# Side-chain swaps in a minibinder against a bacterial HD domain-containing protein

The target is an HD domain-containing protein from bacteria.

Target sequence: MSSDYILTYTRVKFYPLEPLREDIKIEDIAHSLSLMTRANGHSSHFYSVAQHSLQCCYEAKSRAYSERVQLGCLLHDASESYISDLTRPVKRNLPQYSMIEERLQRVIYERFGLGDLTEDEQKQIENVDDTLLHYEFEAMMDYLIFETPPEKSMKKHDFAQRDFASVEQEFLTVFMQLTGSHK

Starting binder sequence: MYEELREKFRKLMSMFLGIETASKEEVREFAKLQKEISELALKMVEEGATDEEKDYIWYNVVFNLKNVKWEYLKDVLSKEEIQNFIEKLEKVR

Folding the sequences together gives this model.
């Protein structure tokens, strides 16, 4: 079986192990993430990676973080649109996967103007993600995933199941607003 | 040289996926291939790599040199050799 490339939604032959910036399309990311479930599908209802990304972006905005950080939040899981995600116990025993994921995420960030995120900006993105993870697990899994609570959410988030195409369109709209592509 | 670089790099990444359970000989072959890729990339840069070729080298070749565990490279490449490749290839940025 060939494992050199995957065929994306927009019909790009994408090579996950040797990513090229020019092969990364926001339409592929938005479409794929809107159809991918969080928590490996074990939450009480369907909640997509795209929904999570949107909620992280909105949390960053409510914290008055920069538009760069908001975009970083929107895209922080974008590599999963190309290589999926693995449960933590599996991933920690596959360090090569983590390296491949890290490289791909850096290429995605560079593709969209975030190749120079500072350490502080990255910490802001990580803190927002931890906050959303905490409240998502509490709401949809009835479980407190962190022993020490993360920073309190600045807004009340909605984790309801949503129409896939509506989420995809919202993801694209927010992306275009943050990159100035929407005129 | 670009297609040759890509073929070698795809092979390198295929070997990398199994590297944690690879034999000593397989690890040595991985390191030899990394050296070949680095030498080819350097030749491409010295001969005038295109913008696309420079991006490929930066995001794939240089990234691997910086992030692959020393244990996988040490039988073929010294730390000085690795640093020298990194310093020369980073100029594509």
């Amino acid at each position: 079986m060939s494992s050199d490339y995957i065929l994306t939604y927009t019909r790009v032959k994408f090579y996950p192990l040797e990513p090229l910036r020019e092969d990364i399309k926001i339409e592929d990311i938005a479409h794929s993430l809107s159809l991918m479930t969080r928590a490996n599908g074990h939450s009480s209802h369907f909640y997509s990676v795209a929904q999570h990304s949107l909620q992280c972006c909105y949390e960053a905005k409510s914290r008055a973080y920069s538009e760069r950080v908001q975009l970083g939040c929107l895209l922080h899981d974008a590599s999963e649109s190309y290589i999926s995600d693995l449960t933590r116990p599996v991933k920690r025993n596959l360090p090569q996967y983590s390296m491949i994921e890290e490289r791909l995420q850096r290429v995605i960030y560079e593709r969209f103007g975030l190749g120079d995120l500072t350490e502080d900006e990255q910490k802001q993105i990580e803190n927002v993600d931890d906050t959303l993870l905490h409240y998502e697990f509490e709401a949809m899994m009835d479980y407190l995933i962190f022993e020490t609570p993360p920073e309190k959410s600045m807004k009340k988030h909605d984790f309801a199941q949503r129409d896939f195409a509506s989420v995809e369109q919202e993801f694209l709209t927010v992306f275009m607003q943050l990159t100035g592509s929407h005129k | 040289m670009y297609e040759e670089l890509r073929e070698k790099f795809r092979k390198l990444m295929s070997m990398f996926l199994g590297i944690e359970t690879a034999s000593k000989e397989e690890v040595r072959e991985f390191a030899k291939l990394q050296k070949e890729i680095s030498e080819l990339a350097l030749k491409m840069v010295e001969e005038g790599a295109t913008d696309e070729e420079k991006d490929y080298i930066w995001y794939n070749v240089v990234f691997n040199l910086k992030n692959v565990k020393w244990e996988y490279l040490k039988d073929v490449l010294s730390k000085e050799e690795i640093q020298n490749f990194i310093e020369k290839l980073e100029k594509v940025r």

Every structure and binding outcome described here is a computational prediction, not a measurement.

## Step 1: M13A

The starting design is the first incumbent, the best design so far against which a swap is judged. Its Met13, on helix 1, packs against the target's Leu17, Ile100 and Arg103. Introducing M13A into the binder decreases its predicted affinity for the target, and the incumbent stays.

The variant has no reliable docked position, so its contacts cannot be read. Alanine's methyl group is probably too short to fill the space that methionine occupies.

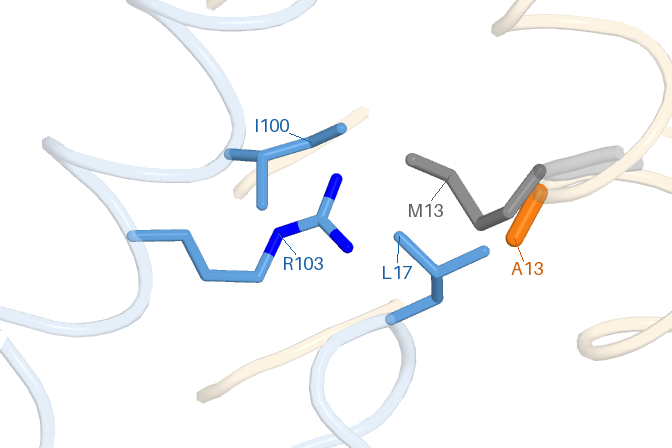
M13A with the old side chain in gray, the new one in orange, and target residues Leu17, Ile100 and Arg103 in blue. Each close-up shows one of several predicted models, with close polar atoms joined by dashes; the text follows the consensus of the predictions, so the two can differ.

## Step 2: R10N

Arg10, on binder helix 1, lies against the target's Glu18 and forms a salt bridge with it. If the binder takes on R10N, its engagement with the target will likely be impaired, so arginine stays.

The prediction does not settle on a complex. Asparagine is polar but short and neutral, which suggests that polarity cannot replace arginine's reach and positive charge.

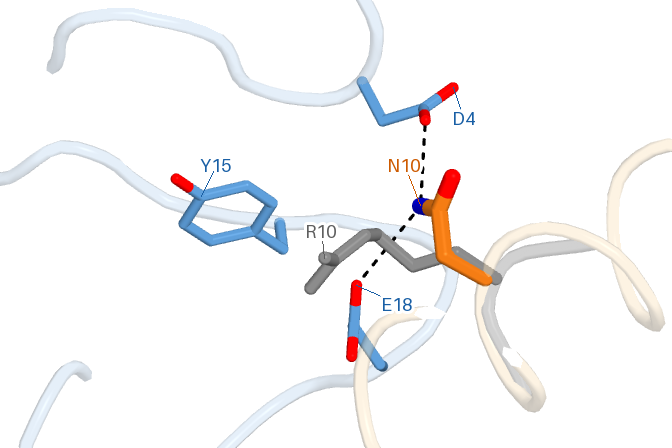
R10N beside target residues Asp4, Tyr15 and Glu18.

## Step 3: M13L

Leucine replaces the binder's Met13, which touches Leu17, Ile100 and Arg103 of the target. There is reason to expect that M13L makes binding much weaker, and the swap is dropped.

No dependable binding geometry emerges. Leucine is hydrophobic and close to methionine in size, so shape is the likely difficulty: a branched side chain may not fit where a slender, flexible one does.

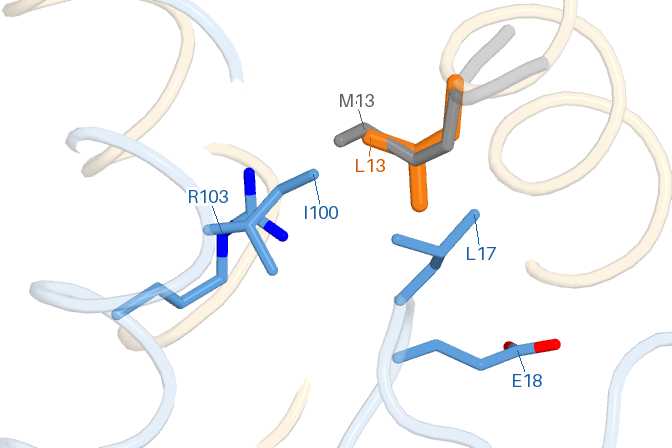
M13L among target residues Leu17, Glu18, Ile100 and Arg103.

## Step 4: Y59F

Tyr59, on binder helix 3, rests on the target's Val107 and Glu110 and hydrogen-bonds to the latter. With Y59F, the binder is predicted to hold more tightly than the incumbent, and it becomes the new incumbent.

Phe59 keeps the packing and gives up the hydrogen bond. The ring appears to be the useful part, and the hydroxyl's bond may not repay the cost of stripping water from the polar groups.

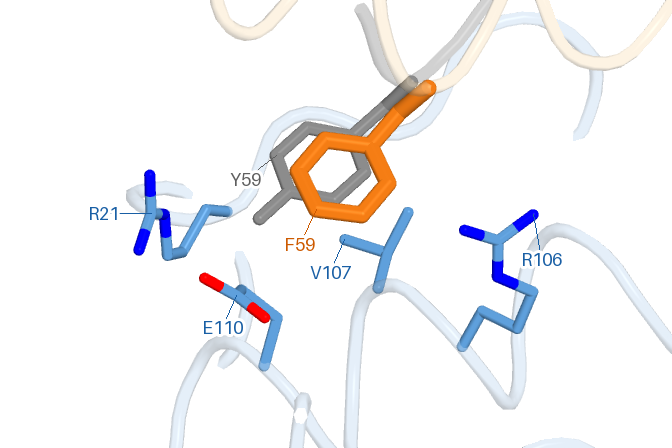
Y59F with target residues Arg21, Arg106, Val107 and Glu110.

## Step 5: R10E

The change is R10E, which reverses the charge of binder Arg10, a salt-bridge partner of the target's Glu18. The predicted effect is a much looser hold, and the Y59F design remains the incumbent.

The variant cannot be placed on the target with confidence. Glutamate would both remove the salt bridge and repel Glu18, consistent with a heavier penalty than neutral asparagine incurs.

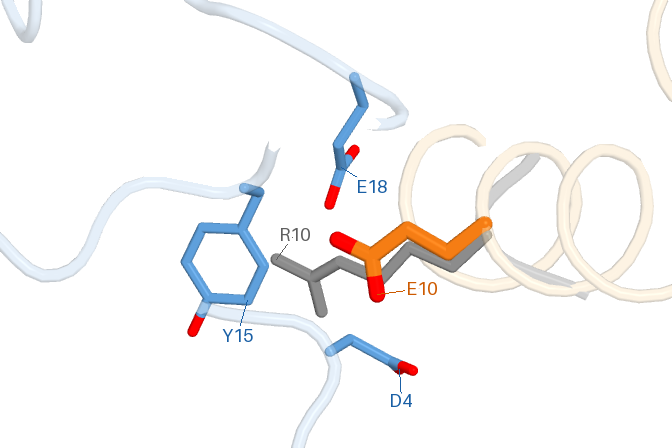
R10E laid onto the earlier design's pose, with target residues Asp4, Tyr15 and Glu18.

## Step 6: I19L

Ile19, in the loop after binder helix 1, packs against the target's Gln96. Introducing I19L leaves predicted affinity essentially unchanged, so the incumbent keeps isoleucine.

Leu19 only grazes Gln96. Elsewhere, binder Tyr72 gains a hydrogen bond to that glutamine, while binder Asp55 comes near the like-charged Glu22 of the target. These small gains and losses may cancel.

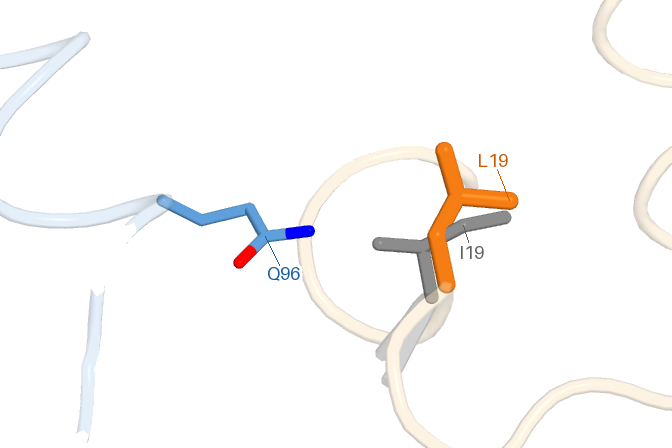
I19L next to target residue Gln96.

## Step 7: F63K

Phe63, on binder helix 3, lies against the target's Met99, Glu102, Arg103 and Arg106. If the binder takes on F63K, its engagement is expected to be severely impaired, and the swap is set aside.

No trustworthy complex is predicted. Charged residues have nonpolar stems on which a ring can pack. Lysine probably sacrifices that broad contact and, although it could pair with Glu102, brings positive charge close to the target's arginines.

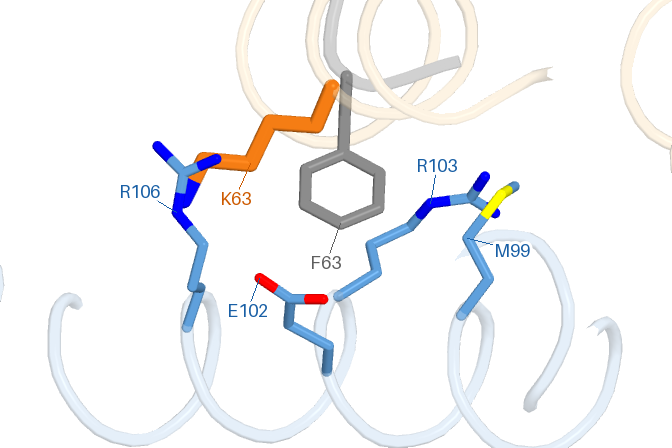
F63K laid onto the earlier design's pose, with target residues Met99, Glu102, Arg103 and Arg106.

## Step 8: K69Q

Lys69, in the loop after binder helix 3, just brushes the target's Pro95. There is reason to expect that K69Q makes binding neither appreciably stronger nor weaker, so the incumbent stands.

Gln69 makes no persistent contact with the target. This position seems to lie at the rim of the interface, with little to lose.

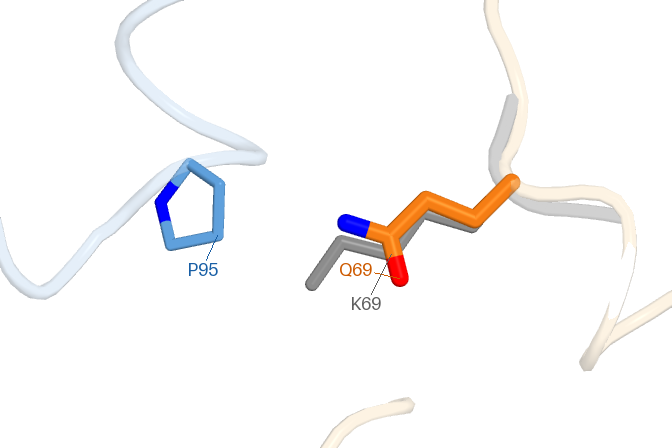
K69Q near target residue Pro95.

## Step 9: L17Q

The binder's Leu17, on helix 1, lightly touches the target's own Leu17 and its Ile100. The L17Q variant is predicted to bind far more loosely than the incumbent and is discarded.

Its placement is uncertain, and the light original contacts do not explain so large a loss. Leucine may support the binder's fold or shield neighboring hydrophobic contacts, roles that polar glutamine would fill poorly.

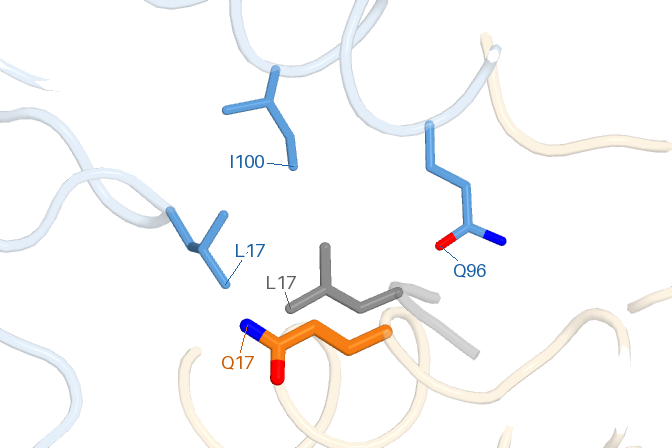
The binder's L17Q with target residues Leu17, Gln96 and Ile100.

## Step 10: N64W

The change is N64W, on binder helix 3, where asparagine packs against the target's Met99 and hydrogen-bonds to its Arg103. The modelled hold becomes much looser, so Asn64 is retained.

The prediction yields no convincing arrangement of the two proteins. Tryptophan lacks the side-chain oxygen that can accept a hydrogen bond from arginine, and its bulk probably crowds the site.

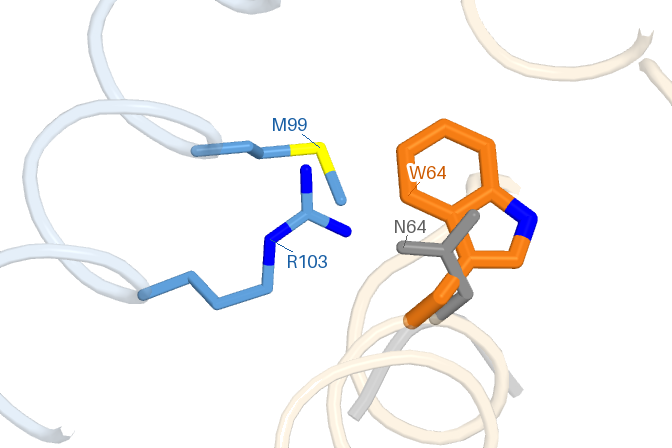
N64W beside target residues Met99 and Arg103.

## Step 11: R6L

Arg6, a turn before Arg10 on binder helix 1, also forms a salt bridge with the target's Glu18. Introducing R6L sharply decreases predicted affinity, and the incumbent is kept.

There is no reliable complex to inspect. Leucine cannot pair with a carboxylate, and the result suggests that Arg10 does not make Arg6 redundant.

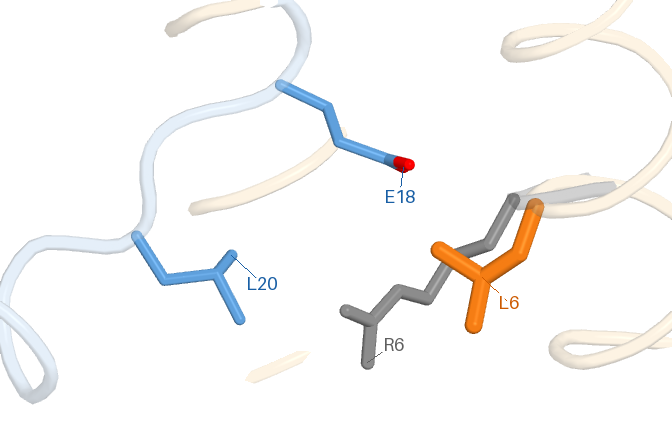
R6L with target residues Glu18 and Leu20.

## Step 12: M13S

Serine replaces binder Met13 opposite the target's Leu17, Ile100 and Arg103. If the binder takes on M13S, its engagement is predicted to be impaired, so methionine stays.

Ser13 still touches the target's Leu17 but no longer reaches Ile100 or Arg103. Like alanine, it appears to leave the site underfilled.

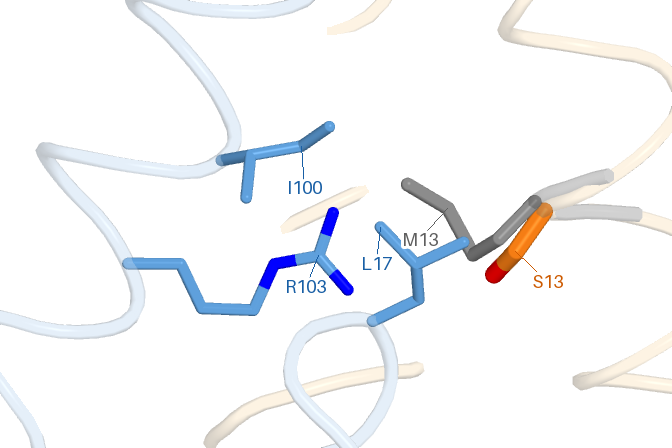
M13S facing target residues Leu17, Ile100 and Arg103.

## Step 13: Y56F

Tyr56, on binder helix 3, packs against the target's Glu18 and Leu20 and hydrogen-bonds to Glu18. There is reason to expect that Y56F leaves binding about as strong as before, and it is not carried forward.

Phe56 preserves the packing without the hydrogen bond. Meanwhile, binder Glu52 meets target Glu22, and binder Asn60 gains a hydrogen bond to the backbone of target Pro19. Either the hydroxyl contributes little or these contacts offset its loss.

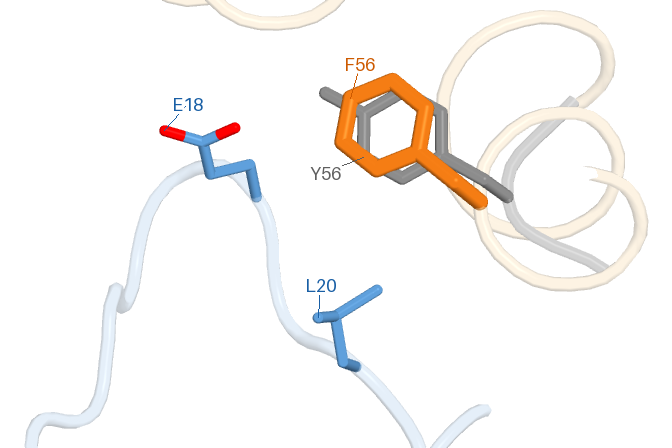
Y56F beside target residues Glu18 and Leu20.

## Step 14: N60H

In the incumbent, Asn60 on helix 3 rests against the target's Glu18. The N60H variant is predicted to bind far more tightly and becomes the incumbent, now carrying Y59F+N60H.

His60 packs against the target's Glu18 and Pro19 and hydrogen-bonds to the Pro19 backbone. Binder Phe59 gains packing with target Arg106 and a hydrogen bond from its own backbone to target Arg103. The imidazole ring plausibly spans the gap to the target loop better than asparagine does, helping to seat helix 3. These gains apparently outweigh a new like-charge approach between binder Asp55 and target Glu110.

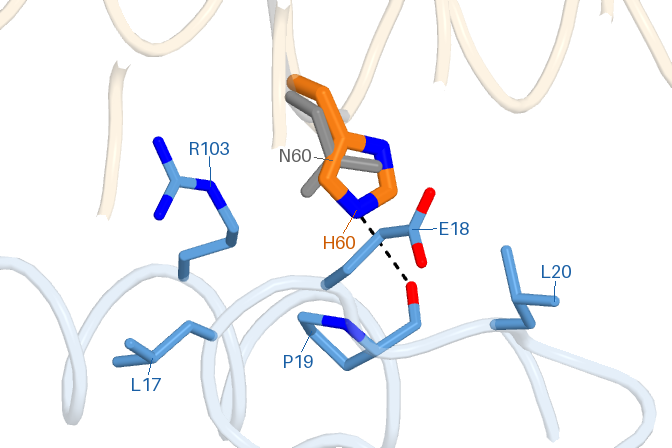
N60H among target residues Leu17, Glu18, Pro19, Leu20 and Arg103.

## Step 15: M13W

The change is M13W, replacing a methionine that in this incumbent touches the target's Leu17 and Arg103. The computed hold is much looser, and the swap is rejected.

Trp13 reaches the target's Leu17, Met99, Ile100 and Arg103, and the backbone of binder Phe16 gains a hydrogen bond to target Gln96. However, binder Phe9, Leu17 and Asn67 lose their packing against target Glu18, Leu17 and Met99, respectively. The large ring probably makes its own contacts at the expense of the surrounding fit.

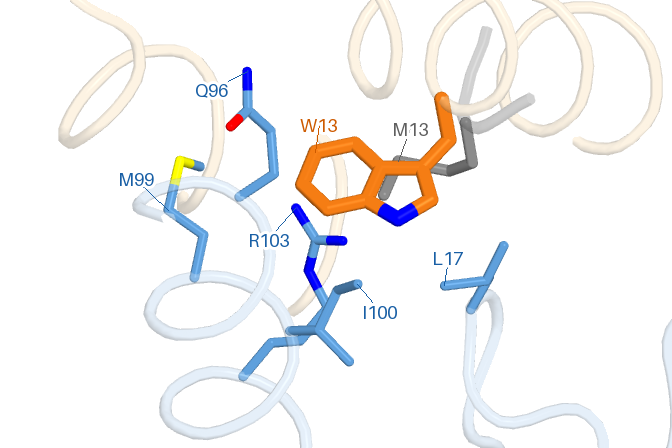
M13W with target residues Leu17, Gln96, Met99, Ile100 and Arg103.

## The resulting design: Y59F+N60H

The best design overall carries Y59F+N60H and is predicted to bind far more strongly than the starting binder, with a confidently modelled interface.

Final binder sequence: MYEELREKFRKLMSMFLGIETASKEEVREFAKLQKEISELALKMVEEGATDEEKDYIWFHVVFNLKNVKWEYLKDVLSKEEIQNFIEKLEKVR

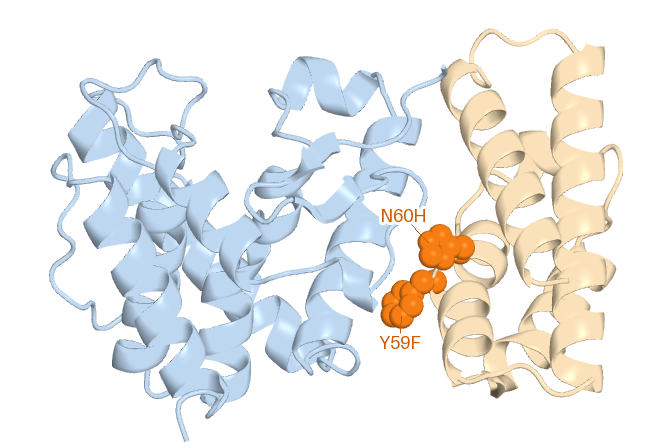
The whole final complex, with the target in pale blue, the binder in pale orange, and the side chains changed by Y59F+N60H as orange spheres.

## What this target wants from a binder

At the target loop from Leu17 to Leu20, the predictions favor arginines at binder positions 6 and 10 to pair with Glu18, and histidine at 60 to reach the Pro19 backbone. Tyrosine and phenylalanine serve about equally at binder position 56.

Along the target's helical surface from Met99 to Glu110, they favor phenylalanines at binder positions 59 and 63 for packing, and a compact hydrogen-bond acceptor, asparagine, at 64. Between the two regions, they prefer flexible, unbranched methionine at binder position 13, with nonpolar leucine nearby at 17. The binder's loop positions 19 and 69 tolerate the swaps tried, without gain.

The predictions argue against removing or reversing positive charge near the target's Glu18, putting polar or charged side chains at binder positions 17 and 63, and placing a bulky ring at 64. At position 13, smaller side chains reduce predicted binding, and branched or bulky ones reduce it more.